Student: The target is Fur-regulated basic protein B from Bacilli, possibly just one domain: MMNDPERQKMREAVKRTIDMNRALLEKAEELLNENKHLEEENKKWREFYESGSRIYRISQGNQPPTKE

The starting design is an 86-residue minibinder: SKKKKKKEGGDDDLVVEELEKFLKSNQPLISVARSAIKAGEKDLVKILLKSFKDNLEFLEKNVPPDLRKDVVKEMKKLAKEVEKEM

Modelled complex:
Amino acid sequence: MMNDPERQKMREAVKRTIDMNRALLEKAEELLNENKHLEEENKKWREFYESGSRIYRISQGNQPPTKE
Amino acid sequence: SKKKKKKEGGDDDLVVEELEKFLKSNQPLISVARSAIKAGEKDLVKILLKSFKDNLEFLEKNVPPDLRKDVVKEMKKLAKEVEKEM
């Protein structure tokens, strides 16, 4: 059983914990969103490099000598 | 449908109300931890789960058993679920 001063301190600690959870969740969500954005950027760069590598090979190796 | 929730006193009602807010503030730690698992963010999962478990320990040390029993049971269940998903 808690007396009045103990209940007051508990209530304040609960409010402080709620605020800390909110701050942690905001940072965690920012990190996850940034990671998702970076993964999407890496996928776009990987696909771009793969497409460019394919185009480069066609330009270098697959073009027949036509103008002789 | 017997409404026998509260009597006079009011002190336990205020504590129960704060515990409901406490539980609601801790549940998203689990939801975000699950998202972190999907993202492969293992260190973030550990941080979120540790914070959740520290908050559970706070309840066990600071809240009378009769008031904390249901919240503690739910929080232990949620922590266990995340540990299995890791």

What is the site like?

Tutor: It is a mostly helical stretch of the target, running from Met2 past charged Arg7 and Arg11, greasy Val14 and Ile18 and polar Asn21, to a group of leucines and just beyond. The structures, and whether a change raises, lowers or preserves binding, are all computed rather than measured.

Student: Does D11F, in the binder's first helix, impair binding?

Tutor: Yes, predicted binding is badly impaired. Binder Asp11 forms a salt bridge with target Arg7, although it lies near the like-charged target Asp4. Phenylalanine removes the repulsion but also the bridge, which may be why this mutant finds no reliable placement.

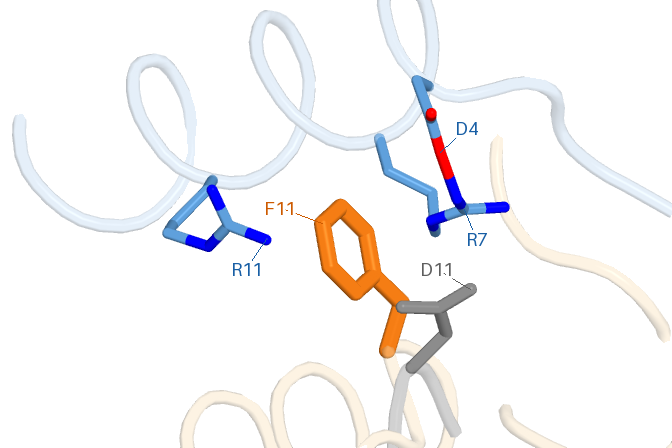
D11F overlaid on the earlier pose, with the old side chain gray, the new one orange and target Asp4, Arg7 and Arg11 blue. Here and below, any dashes link polar atoms that lie close in one sampled model; the description keeps to bonds found in a majority of the models.

Student: Which direction does binding move with P28S, in the same helix?

Tutor: Upward, in the prediction. Both residues rest against target Leu25, but proline lacks a backbone NH for helical hydrogen bonding, so serine plausibly relieves strain. Binder Asp12 gains a salt bridge to target Arg7, and binder Leu14 and Glu18 gain packing, though binder Ser25 loses a backbone hydrogen bond. This becomes the working design.

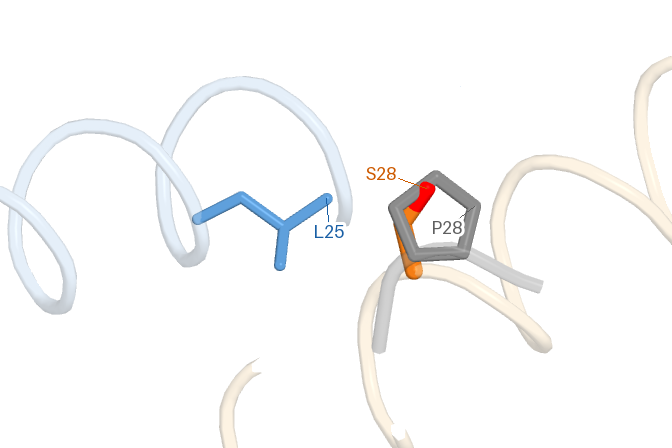
P28S beside target Leu25.

Student: Do L19F, F22Y and N26Y together sacrifice binding strength?

Tutor: Yes, much predicted strength is sacrificed, and the bound arrangement becomes uncertain. In the first helix, Leu19 touches target Val14, Phe22 covers target Val14, Thr17 and Ile18, and Asn26 hydrogen-bonds to target Asn21. Larger side chains may crowd this snug surface, but no single change can be blamed.

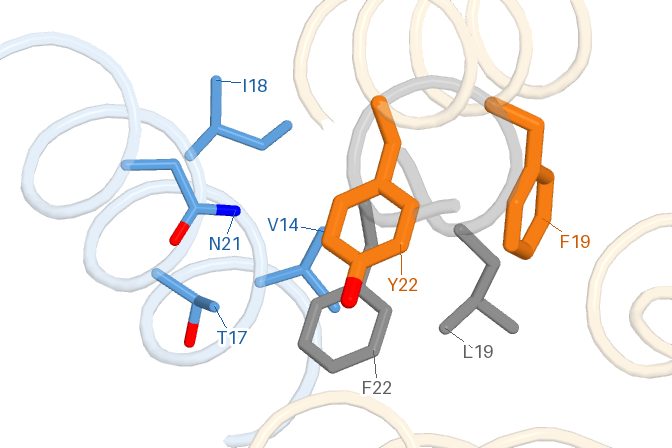
F22Y and L19F with target Val14, Thr17, Ile18 and Asn21.

Student: Does S35R, late in the first helix, cost us anything?

Tutor: No cost; modelled binding holds. Serine only grazes target Leu32, whereas arginine lies against it, but binder Val32 loses contact with target Glu29. The working design keeps serine.

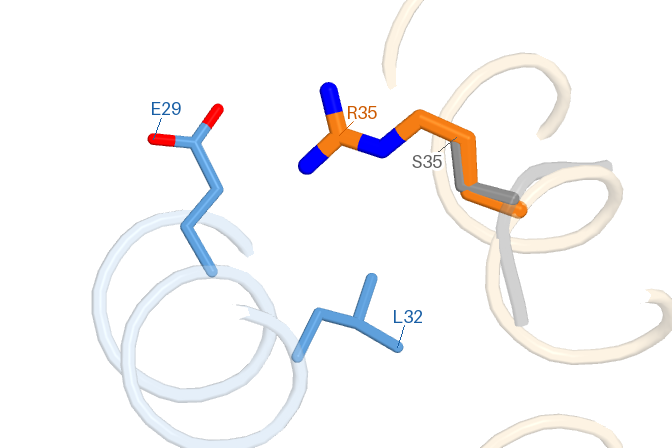
S35R near target Glu29 and Leu32.

Student: Does combining D12S, L29R and L48A impair binding?

Tutor: Yes, severely, and no convincing complex is predicted. Binder Asp12 bridges to target Arg7, binder Leu29 meets target Asn21, Leu24 and Leu25, and Leu48, in the binder's second helix, meets target Leu24 and Ala28. Losing the bridge, burying a charge and leaving a cavity could each contribute.

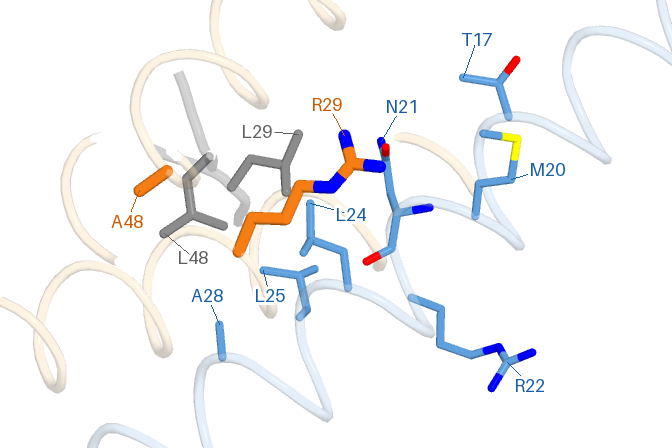
L29R and L48A overlaid on the earlier pose, around target Asn21, Leu24, Leu25 and Ala28.

Student: Which way does binding move with E18Y?

Tutor: Sharply downward, as computed. Glu18, in the first helix, lies along target Arg11, Val14 and Ile18. Tyrosine keeps target Arg11 and reaches Lys15, but leaves both hydrophobic residues. Binder Asn26 also loses its hydrogen bond to target Asn21, suggesting that the ring disturbs the helix's fit.

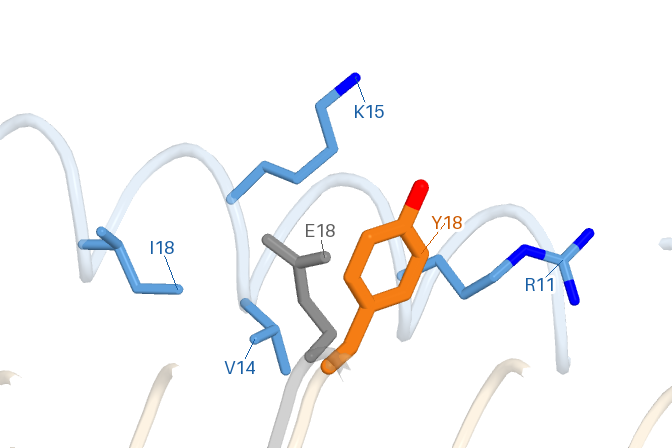
E18Y among target Arg11, Val14, Lys15 and Ile18.

Student: Does V32I sacrifice strength?

Tutor: No, predicted strength is preserved. Either first-helix side chain contacts target Leu25 and Glu29, while binder Leu48 slips from target Ala28. The extra carbon brings no evident benefit, and valine stays.

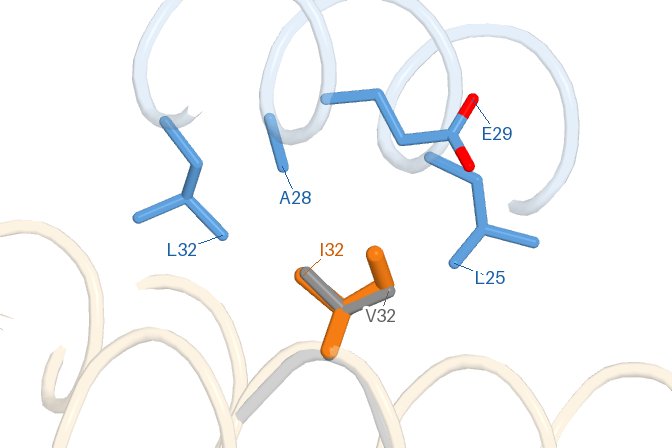
V32I with target Leu25, Ala28, Glu29 and Leu32.

Student: Does E41S, in the loop after the first helix, cost anything?

Tutor: No, binding is expected to hold. Glutamate leans on target Leu32 and hydrogen-bonds to target Asn35, while serine scarcely reaches either. Those glutamate contacts therefore seem to add little. The change is not kept.

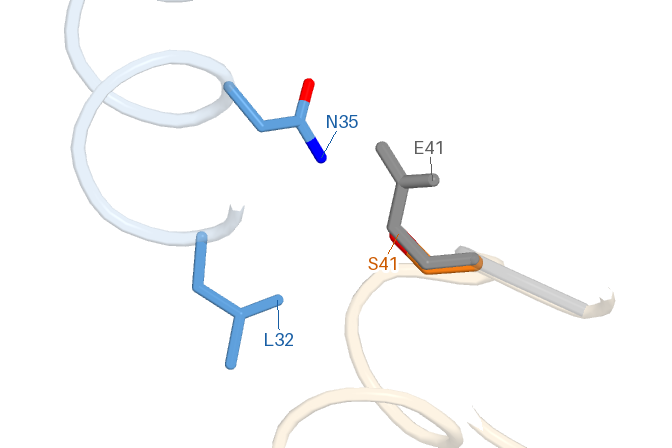
E41S near target Leu32 and Asn35.

Student: Do D12Y, S35L and L67K together impair binding?

Tutor: Yes, predicted binding falls steeply, with no dependable pose. Binder Ser35 only brushes target Leu32, as third-helix Leu67 does target Met2 and Met10. Losing the salt bridge from binder Asp12 to target Arg7 is a plausible cause, but this mutant doesn't isolate it.

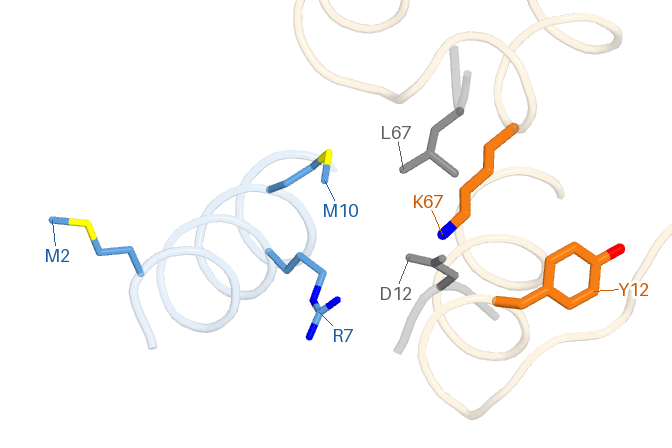
D12Y and L67K with target Met2, Arg7 and Met10.

Student: Where does binding go with S28A?

Tutor: Nowhere; the prediction stays flat. Alanine touches target Leu25 as serine does, with some contacts reshuffled around target Arg11 and Ile18. So the earlier gain probably comes from removing proline rather than adding a hydroxyl. The working design retains Ser28.

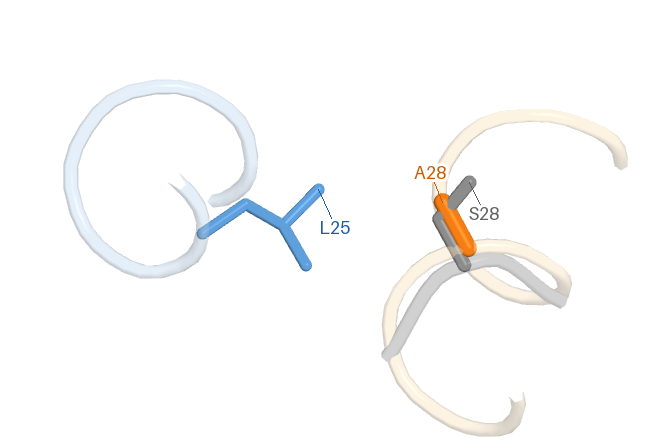
S28A beside target Leu25.

Student: Does I47V, in the second helix, sacrifice strength?

Tutor: No, computed strength is preserved. Both residues merely skim target Leu24, so trimming a carbon probably removes little from the interface. Isoleucine stays.

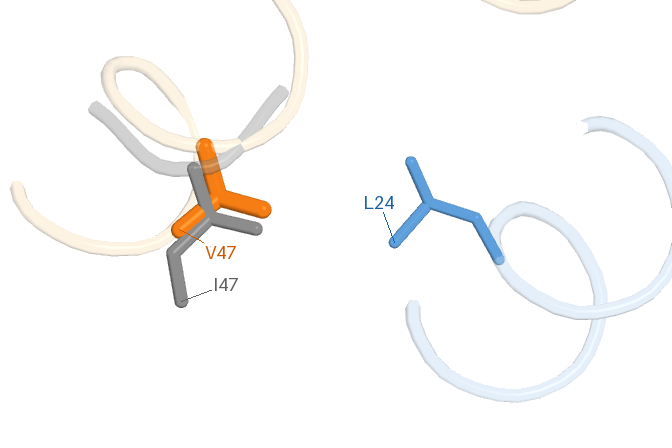
I47V near target Leu24.

Student: Do E18I, E41M and K77R together cost us anything?

Tutor: No, this mutant gains predicted binding and becomes the working design. Binder Ile18 sits against target Val14, Lys15 and Ile18. Binder Met41 gives up the hydrogen bond but spans target Leu31, Leu32 and Asn35, and binder Leu44 also reaches that Leu31. Position 77, in the third helix, has no lasting target contact either way. Hydrophobic side chains plausibly suit these greasy patches better than glutamates, though the credit can't be divided.

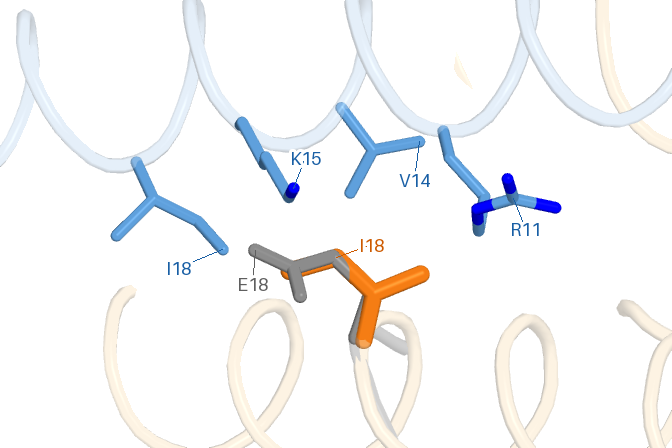
E18I among target Arg11, Val14, Lys15 and Ile18.

Student: Does S35R impair binding in this new working design?

Tutor: No; modelled binding is left intact. Arginine keeps serine's contact with target Leu32 and adds a salt bridge to target Glu29. Bridges exposed to water often yield little, which may apply here. Serine stays again.

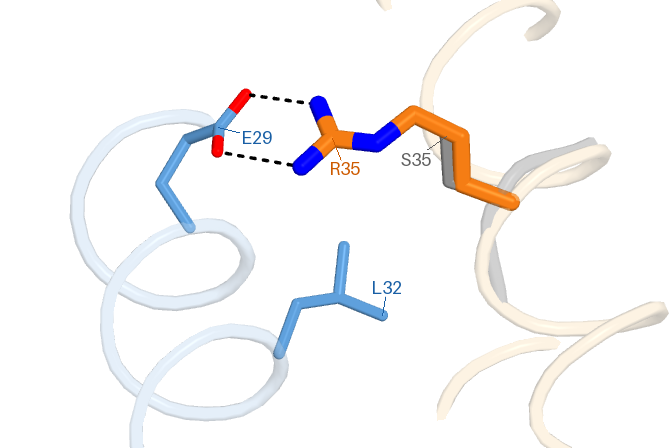
S35R with target Glu29 and Leu32.

Student: Which direction does binding move with K3R, in the binder's opening loop?

Tutor: It stays level in the prediction. Neither residue steadily touches the target, and the charge is unchanged. Target Arg7 switches its salt bridge from binder Asp12 to Asp11. The change isn't carried forward.

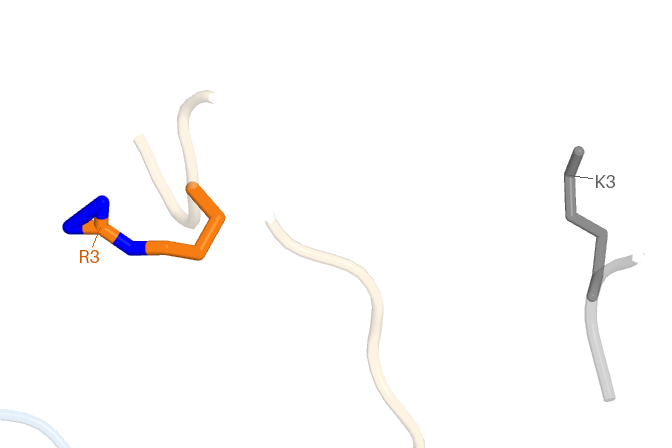
K3R, with the old binder overlaid on the new pose and no target residue near enough to draw.

Student: Does M41N sacrifice binding strength?

Tutor: Yes, predicted strength is sacrificed. Asparagine hardly reaches target Asn35 and loses methionine's packing against target Leu31 and Leu32. Binder Ser35 also leaves that Leu32, and binder Leu44 shifts onto it from target Leu31. A short polar side chain seems to cover these leucines less well, so Met41 stays.

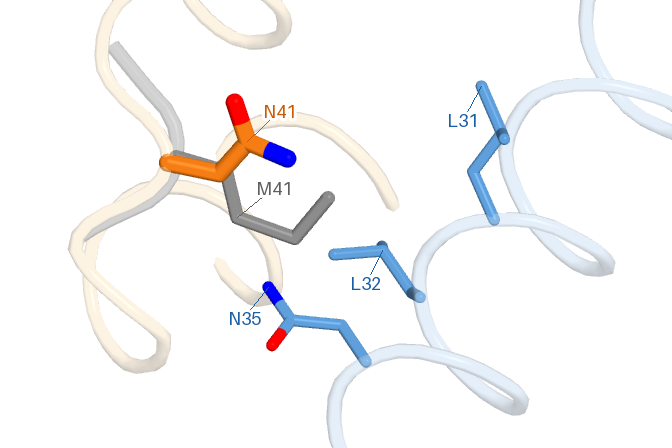
M41N with target Leu31, Leu32 and Asn35.

Student: Does D13P cost us any binding?

Tutor: No cost is predicted. Neither residue holds a target contact; binder Asp12 gains a bridge to target Arg11, and binder Asp11 moves clear of target Asp4. Position 13, unlike 28, lies near the first helix's beginning, where proline is probably easier to accommodate. The change isn't adopted.

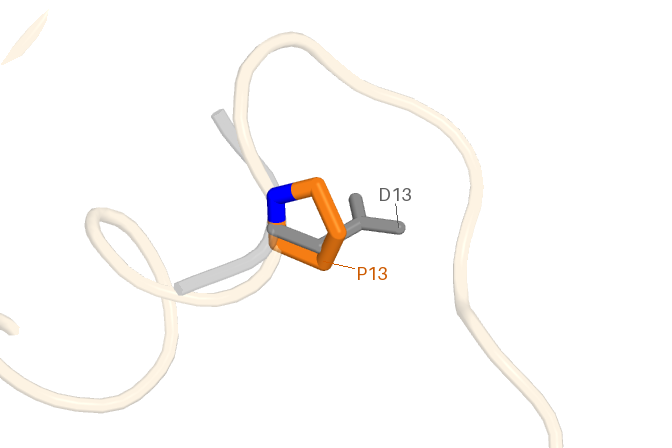
D13P, with no target residue near enough to draw.

Student: Which design is best overall?

Tutor: The one carrying P28S, E18I, E41M and K77R. It is predicted to bind better than the starting design, with a confidently modelled interface: SKKKKKKEGGDDDLVVEILEKFLKSNQSLISVARSAIKAGMKDLVKILLKSFKDNLEFLEKNVPPDLRKDVVKEMKRLAKEVEKEM

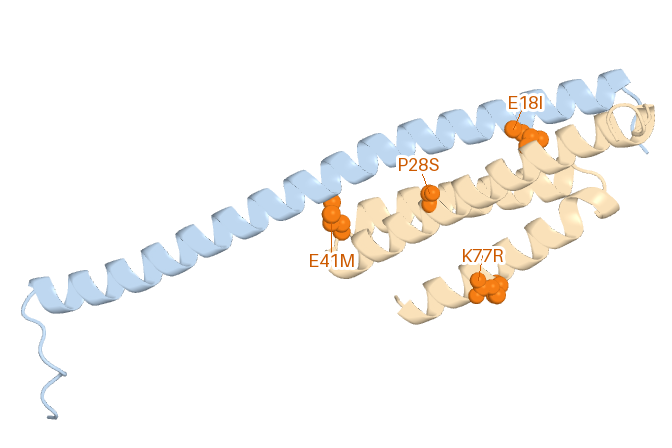
The whole final complex, with the target pale blue, the binder pale orange and side chains that differ from the start as orange spheres.

Student: So what does this target want from a binder?

Tutor: The predictions favor a long hydrophobic face with a polar center. Binder Ile18, Phe22 and Phe58 surround target Val14. Binder Leu29, Val32 and Leu48 cover target Leu24 and Leu25, while binder Met41 and Leu44 extend the packing to target Leu31. Between the first two patches, binder Ser25, Asn26 and Asn55 hydrogen-bond to target Asn21. At one end, acidic residues at binder positions 11 and 12 appear to suit target Arg7.

On the binder, the predictions also favor serine or alanine over proline at 28. They argue against phenylalanine at 11, tyrosine at 18 and replacing Met41 with asparagine. Crowding the central face, or charging and shrinking its leucines, looks risky too, though that evidence comes only from combined changes. An extra contact at the edge, like the salt bridge from binder Arg35, need not improve predicted binding.